# Reshaping a minibinder for a Weeksellaceae BACON domain protein

The target was a BACON domain-containing protein from Weeksellaceae.

Target sequence: MNFTLPLIASIAILSVFSSCKEREEDPNESLSVAFTVQATPGVKIKSVVTQVGTVQSTKFNVPGTTWSSEPQIVNTSQGAVHLASTAEGTGADSRLIVRIFVNGEQKAVDTANGINLMAKTVVDFNK

Starting binder: SDEEEERIFNEFFSRARRDPSDISELVKYFAERYPHVEPLRELAEKAESMSNEEVLEKMLEIVEEMLEEGGKGDPILEVLYIYLEMLQQ

Computed backbone of the complex, before any changes:
Amino acid sequence: MNFTLPLIASIAILSVFSSCKEREEDPNESLSVAFTVQATPGVKIKSVVTQVGTVQSTKFNVPGTTWSSEPQIVNTSQGAVHLASTAEGTGADSRLIVRIFVNGEQKAVDTANGINLMAKTVVDFNK
Amino acid sequence: SDEEEERIFNEFFSRARRDPSDISELVKYFAERYPHVEPLRELAEKAESMSNEEVLEKMLEIVEEMLEEGGKGDPILEVLYIYLEMLQQ
């Protein structure tokens, strides 16, 4: 009775693999992006433009002095996100502020002052 | 209408990134929108025989002049400027 099968199998099984090599050279990750536009009282927001990768969105005649996007998932492989806004101020002290948030943190901002207001900003994931 | 202009910007500029012939259509549309802007009309006539890069560069120059000449109150022109800058990237 010559069943030596367990002897050989036991040695072969103990060649354990604990190498978990991840080759992450590409910062390809998913982020939560949100856009905000804010203006001082009396300012009329004329337009809001967003670009996420190859997708653009334009809104004209935005009501009120604030606008925000819902948070959206953006992959860093899309390169960059852009936000721009135009507005009409009431005087030299009128302001328009555009902000980009990534994972809840402000990563970009631009401010315009005066009557003819344009503010633009970008987050470039490849910098 | 706002909805029509929003659609035009979203549709034309998405296509212009992929197909240079669509840039000439974009120029012709805005030349009709601003019929008194002679440089824009002239560009629309030549655009199909120009490189995409030349058309965009020239159009941006024309739009910058229009904005300086009192066009800053025009939200269509302002958004056109924003989009032309983004296409230069």
């Amino acid at each position: 009775m010559n069943f030596t099968l367990p002897l050989i199998a036991s040695i072969a099984i103990l060649s354990v693999f604990s190498s978990c090599k991840e080759r992450e050279e590409d910062p390809n990750e998913s982020l939560s992006v949100a856009f905000t536009v804010q203006a001082t009282p009396g300012v009329k927001i004329k337009s809001v433009v967003t670009q996420v990768g190859t997708v653009q969105s334009t809104k004209f005649n935005v009501p009120g002095t604030t606008w925000s996007s819902e948070p959206q998932i953006v992959n860093t492989s899309q390169g960059a996100v852009h936000l721009a806004s135009t507005a009409e101020g009431t005087g030299a002290d009128s302001r328009l502020i555009v902000r980009i948030f990534v994972n809840g943190e402000q990563k970009a901002v631009d401010t315009a002052n005066g009557i003819n207001l344009m503010a633009k900003t970008v987050v470039d994931f490849n910098k | 209408s706002d909805e029509e202009e929003e659609r035009i910007f979203n549709e034309f500029f998405s296509r212009a990134r992929r197909d240079p012939s669509d840039i000439s259509e974009l120029v012709k549309y805005f030349a009709e929108r601003y019929p008194h802007v002679e440089p824009l009309r002239e560009l629309a006539e030549k655009a199909e025989s120009m490189s995409n890069e030349e058309v965009l560069e020239k159009m941006l120059e024309i739009v910058e002049e229009m904005l300086e000449e009192g066009g800053k109150g025009d939200p269509i022109l302002e958004v056109l400027y924003i989009y032309l800058e983004m296409l230069q990237q």

All structures and changes in binding described here were computed, not measured.

## Contacts along the target's strands

Within the binder, replacing glutamate 6 with tryptophan sharply decreased predicted affinity. Glu6, in the first helix, had lain against the target's Thr58, Lys59 and Phe60 and hydrogen-bonded to the Phe60 backbone. Tryptophan lost that bond and the Lys59 contact, and the binder's Asp2 let go of target Asn61. An exposed strand backbone offers polar partners that a bulky ring probably could not satisfy.

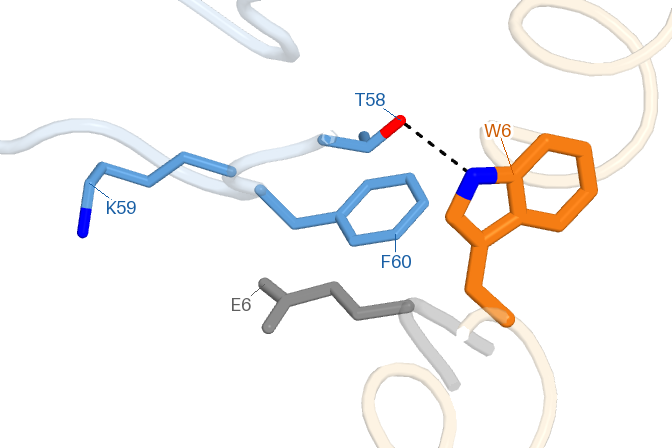
Glutamate 6 (gray) to tryptophan (orange), with target Thr58, Lys59 and Phe60 in blue. Throughout, dashed lines are the polar contacts of just the one model drawn; some don't hold up in repeat predictions, and the text doesn't count them.

With methionine 86 changed to tryptophan, predicted affinity rose above the baseline. In the fifth helix, Met86 had reached only the target's Gln51 and His82. The broad indole ring also covered Val49, Thr50, Leu83 and Ala84, likely burying more strand surface, while binder Asn10 and Tyr83 gained hydrogen bonds. This mutant became the baseline.

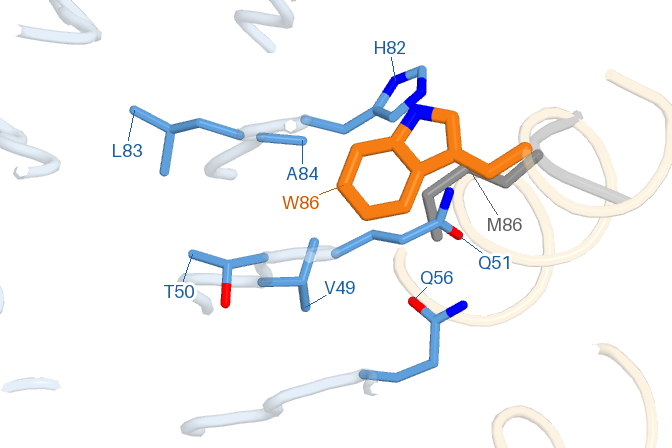
Methionine 86 to tryptophan, with target Val49, Thr50, Gln51, His82, Leu83 and Ala84.

A mutant combining aspartate 2 to glutamate, glutamate 6 to glutamine, asparagine 10 to glycine and glutamate 78 to leucine was predicted to bind far more weakly than the baseline. No reliable bound arrangement emerged. The original side chains had made polar links to the target's Asn61, Phe60 backbone, Thr58, Lys46 and Thr86, but the blame could not be assigned to any one replacement.

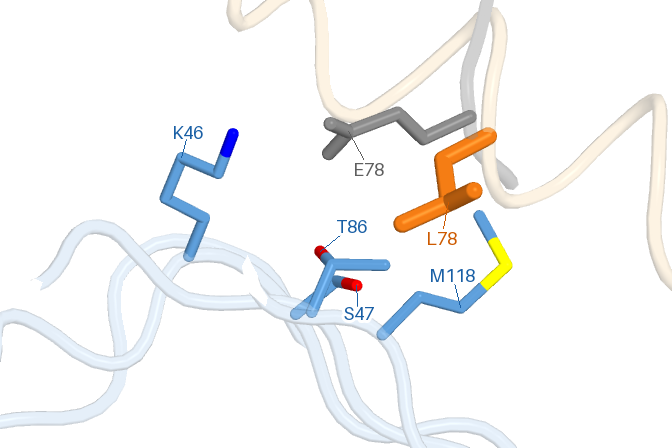
Glutamate 78 to leucine, laid onto the earlier design's pose, with target Lys46, Ser47, Thr86 and Met118.

Changing aspartate 2 to isoleucine, serine 14 to threonine, tyrosine 83 to tryptophan and tryptophan 86 to valine lowered predicted affinity. Ile2 lost the bond to target Asn61, and Thr14 bonded to the backbone of target Gln56 instead of Thr54. Trp83 gave up tyrosine's bonds to Ser57 and Thr58, and little Val86 only grazed His82. The thinner contact from the fifth helix plausibly contributed.

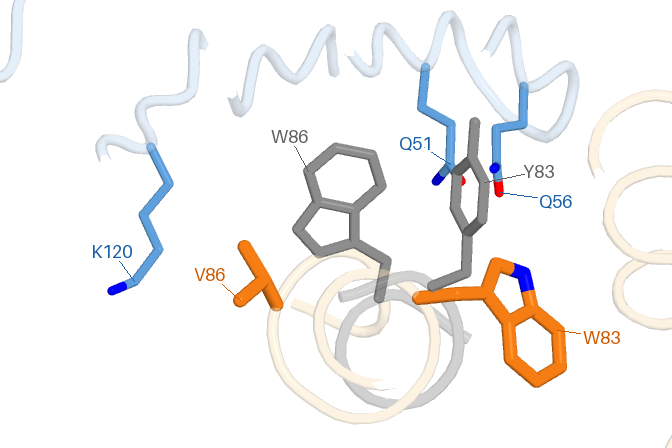
Tryptophan 86 to valine and tyrosine 83 to tryptophan, with the old binder laid onto the new pose beside target Gln51, Gln56 and Lys120.

For phenylalanine 9 to threonine, asparagine 10 to lysine, arginine 18 to leucine and glutamate 78 to lysine, predicted affinity sank far below the baseline. The old residues had touched the target's Phe60, Thr58, Thr54 and Lys46, but the mutant could not be placed with confidence. Putting a positive charge where Glu78 had paired with Lys46 was one possible cause.

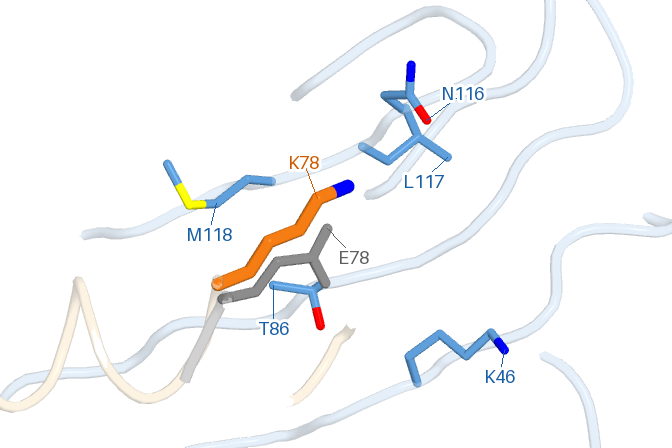
Glutamate 78 to lysine, with target Lys46, Thr86, Asn116 and Met118.

## Around target Thr54 to Phe60

Set against the baseline, a mutant with asparagine 10 to aspartate, alanine 16 to valine, arginine 17 to leucine and methionine 59 to alanine showed superior predicted binding. Asp10 kept asparagine's hydrogen bonds to target Thr58 and added contact with Ser57. Leu17 touched the target's loop residue Thr54, as arginine had, and also Gln51. Binder positions 16 and 59 had no lasting target contact before or after. A snugger first helix may have helped, though no replacement was tested alone. All four were carried into the new baseline.

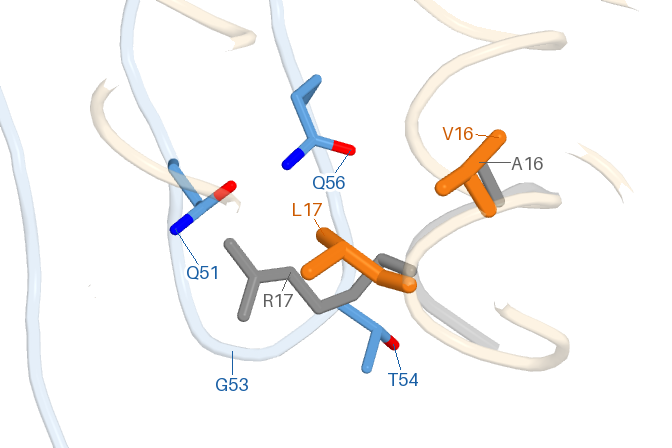
Arginine 17 to leucine and alanine 16 to valine, with target Gln51, Gly53, Thr54 and Gln56.

Replacing the binder's tyrosine 83 with phenylalanine caused a large drop in predicted affinity. The ring still touched target Gln56, but without its hydroxyl it lost the hydrogen bonds to Thr58 and the Ser57 backbone, along with contact with Val49. That hydroxyl seemed to anchor the ring to the strand, a job the earlier tryptophan had not done either.

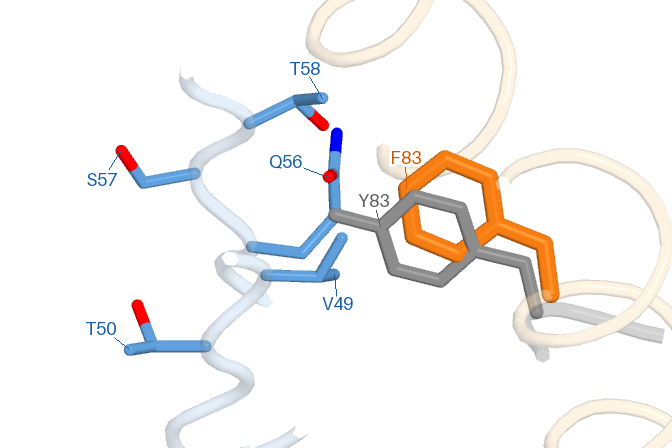
Tyrosine 83 to phenylalanine, with target Val49, Gln56, Ser57 and Thr58.

With glutamate 5 to serine, glutamate 6 to aspartate, aspartate 10 to proline and lysine 72 to arginine, computed affinity fell far below the baseline. Ser5 still touched target Phe60, and Arg72 kept its backbone bond to Lys46. The shorter Asp6 held the Phe60 backbone but lost glutamate's packing. Pro10 could not reproduce the hydrogen bonds to Thr58 and may also have strained the helix.

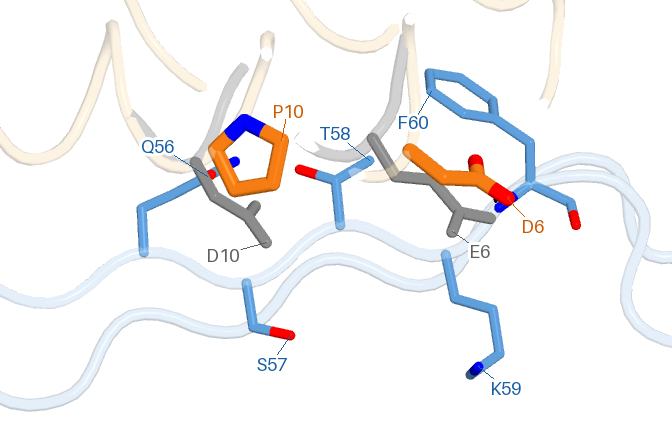
Glutamate 6 to aspartate and aspartate 10 to proline, with target Gln56 through Phe60.

The glutamate 5 to leucine mutant was essentially indistinguishable from the baseline in predicted binding. Both side chains rested on target Phe60, suggesting that the charge mattered little here. Binder Lys72 and Ile76 lost their target contacts at no evident cost. The baseline kept Glu5.

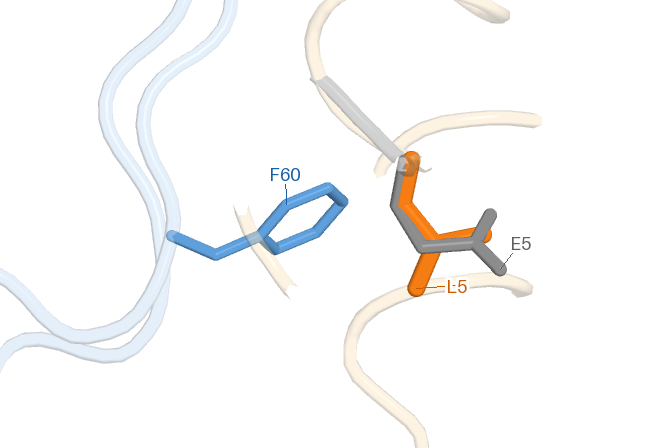
Glutamate 5 to leucine, with target Phe60.

Changing phenylalanine 9 to glycine, aspartate 10 to methionine, phenylalanine 13 to histidine and glutamate 78 to alanine greatly decreased predicted affinity. Gly9 and Met10 lost their hold around target Thr58, and Ala78 had no bonds to Lys46 or Thr86. His13 added a hydrogen bond to Gln56, which phenylalanine had only touched. The binder shifted position, perhaps because both contacting helices had lost anchors.

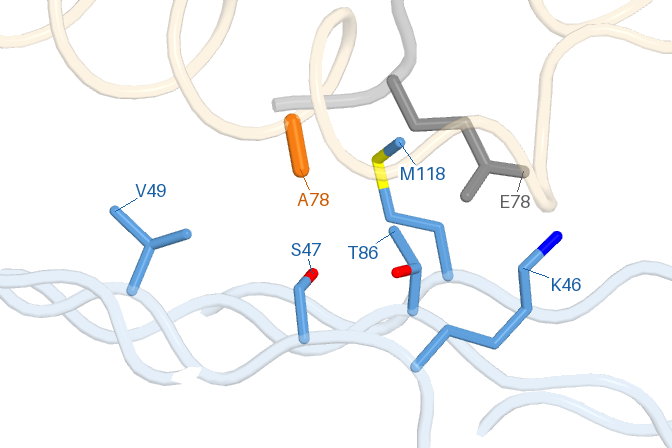
Glutamate 78 to alanine, with target Lys46, Ser47, Val49, Thr86 and Met118.

For phenylalanine 9 to methionine, predicted affinity stayed about level with the baseline. Methionine kept the contact with target Phe60 but not Thr58, which the binder's Val79 now touched. A flexible hydrophobic side chain could apparently stand in for the ring. Phe9 was retained.

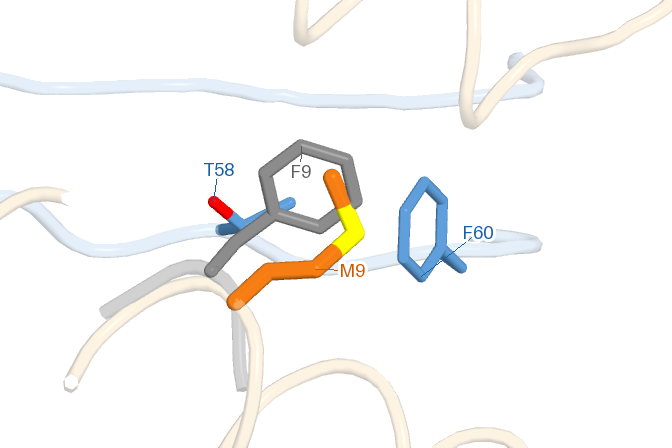
Phenylalanine 9 to methionine, with target Thr58 and Phe60.

## The target's lysines and the neighboring strands

Compared with the baseline, a mutant carrying lysine 72 to glutamate, isoleucine 76 to leucine, glutamate 78 to glutamine and glutamate 85 to isoleucine had far inferior predicted binding. Glu72, in a binder loop, traded a backbone bond to target Lys46 for a bond to Asn116, and Leu76 stayed on Phe60. Gln78 kept the Thr86 bond but lost Met118. Neither Gln78 nor Ile85 could preserve the salt bridges to Lys46 and Lys120, respectively, a likely source of the decline.

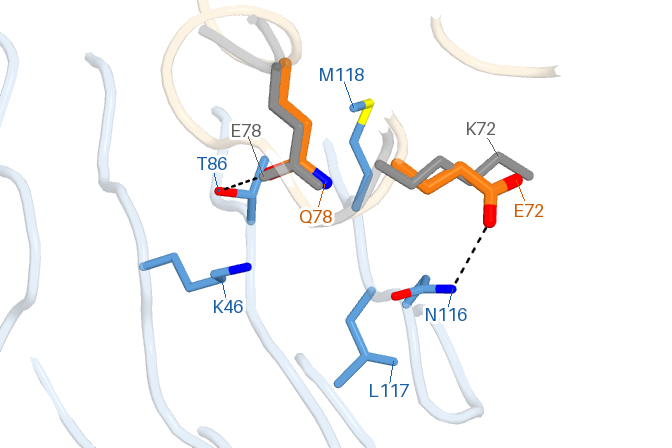
Glutamate 78 to glutamine and lysine 72 to glutamate, with target Lys46, Thr86, Asn116 and Met118.

In the binder's first helix, changing serine 14 to asparagine left predicted affinity about the same. Serine had hydrogen-bonded to target Gln56 and the Thr54 backbone, whereas asparagine bonded to the Gln56 backbone. The exact bonding pattern seemed unimportant here, and Ser14 stayed.

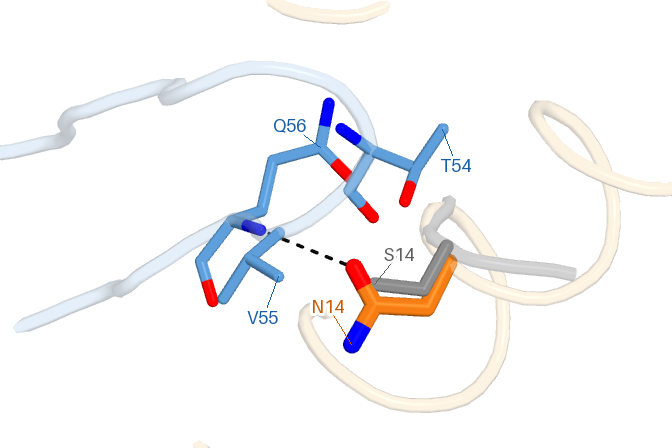
Serine 14 to asparagine, with target Thr54, Val55 and Gln56.

With glutamate 78 to methionine, tyrosine 83 to phenylalanine, glutamate 85 to serine and tryptophan 86 to leucine, modelled affinity dropped far below the baseline. Met78 still lay on target Thr86 and Met118, but both salt bridges were gone. Phe83 only brushed Gln56, and Leu86 reached just Gln51 and His82. Phe83 had been very costly alone, so the others' share was unclear.

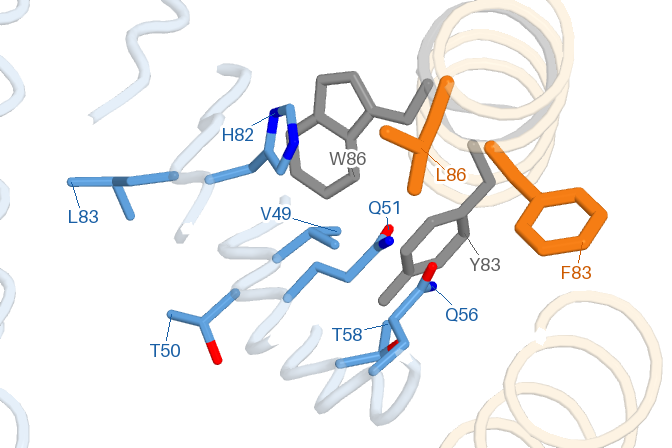
Tryptophan 86 to leucine and tyrosine 83 to phenylalanine, with target Val49, Gln51, Gln56, Thr58 and His82.

A mutant with glutamate 6 to phenylalanine, glycine 73 to glutamine, isoleucine 82 to valine and glutamate 85 to tyrosine was computed to bind much more weakly than the baseline. Phe6 lost the bond to the target's Phe60 backbone, echoing the earlier tryptophan. Gln73 lacked glycine's faint contact with Lys46, the shorter Val82 no longer reached Val49, and Tyr85 touched Lys120 without a salt bridge. Any of these could have contributed.

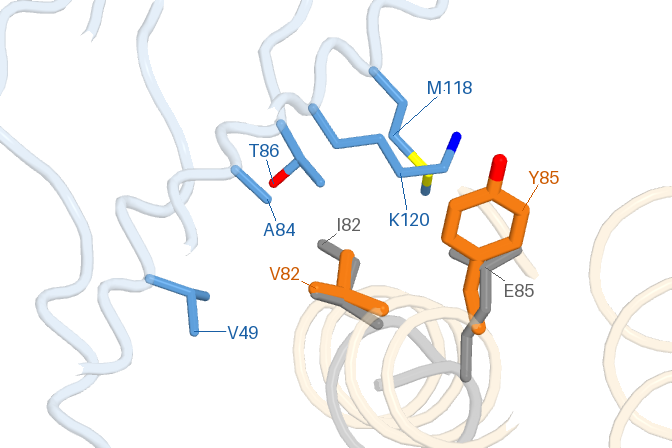
Isoleucine 82 to valine and glutamate 85 to tyrosine, with target Val49, Ala84, Met118 and Lys120.

## The binder's fourth helix

Replacing glutamate 68 with lysine did not appreciably alter predicted affinity. Neither side chain made lasting contact with the target, which probably explained why reversing the charge mattered so little. The baseline was unchanged.

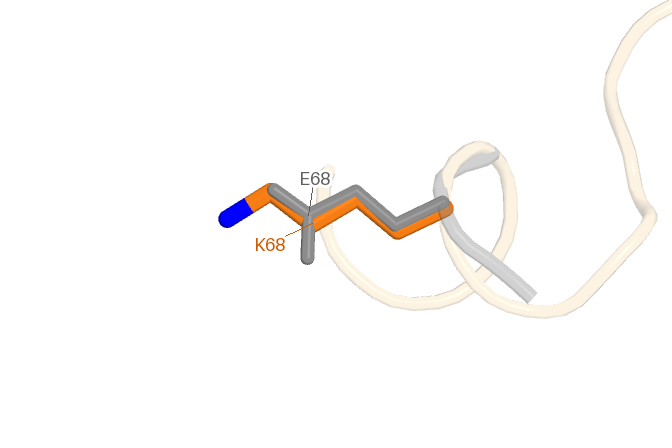
Glutamate 68 to lysine, with no target residue close enough to be drawn.

## What the target asks of a binder

The best design, predicted to bind better than the start, combined methionine 86 to tryptophan with asparagine 10 to aspartate, alanine 16 to valine, arginine 17 to leucine and methionine 59 to alanine. Its interface was modelled with confidence.

Final binder: SDEEEERIFDEFFSRVLRDPSDISELVKYFAERYPHVEPLRELAEKAESMSNEEVLEKALEIVEEMLEEGGKGDPILEVLYIYLEWLQQ

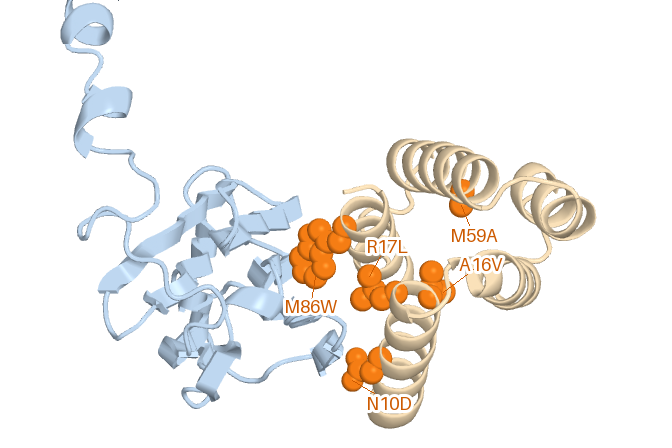
The final complex, with the target pale blue, the binder pale orange and side chains that differ from the start as orange spheres.

The predictions favored two helices laid across the target's strands. The clearest preferences, each backed by a single replacement, were for binder Trp86 spread over the patch around target Val49 and His82, Tyr83 bonding to Ser57 and Thr58, and Glu6 holding the Phe60 backbone.

Combined mutants gave weaker evidence for a short hydrogen-bonding residue such as Asp10 at target Thr58, Leu17 near Gln51, and acidic Glu78 and Glu85 opposite Lys46 and Lys120. Leucine at binder position 5, methionine at 9, asparagine at 14 and lysine at 68 were each tolerated without clear gain.

The predictions argued against aromatic rings at binder position 6, smaller side chains at 86, removing the Tyr83 hydroxyl and giving up the acids that faced the target's lysines.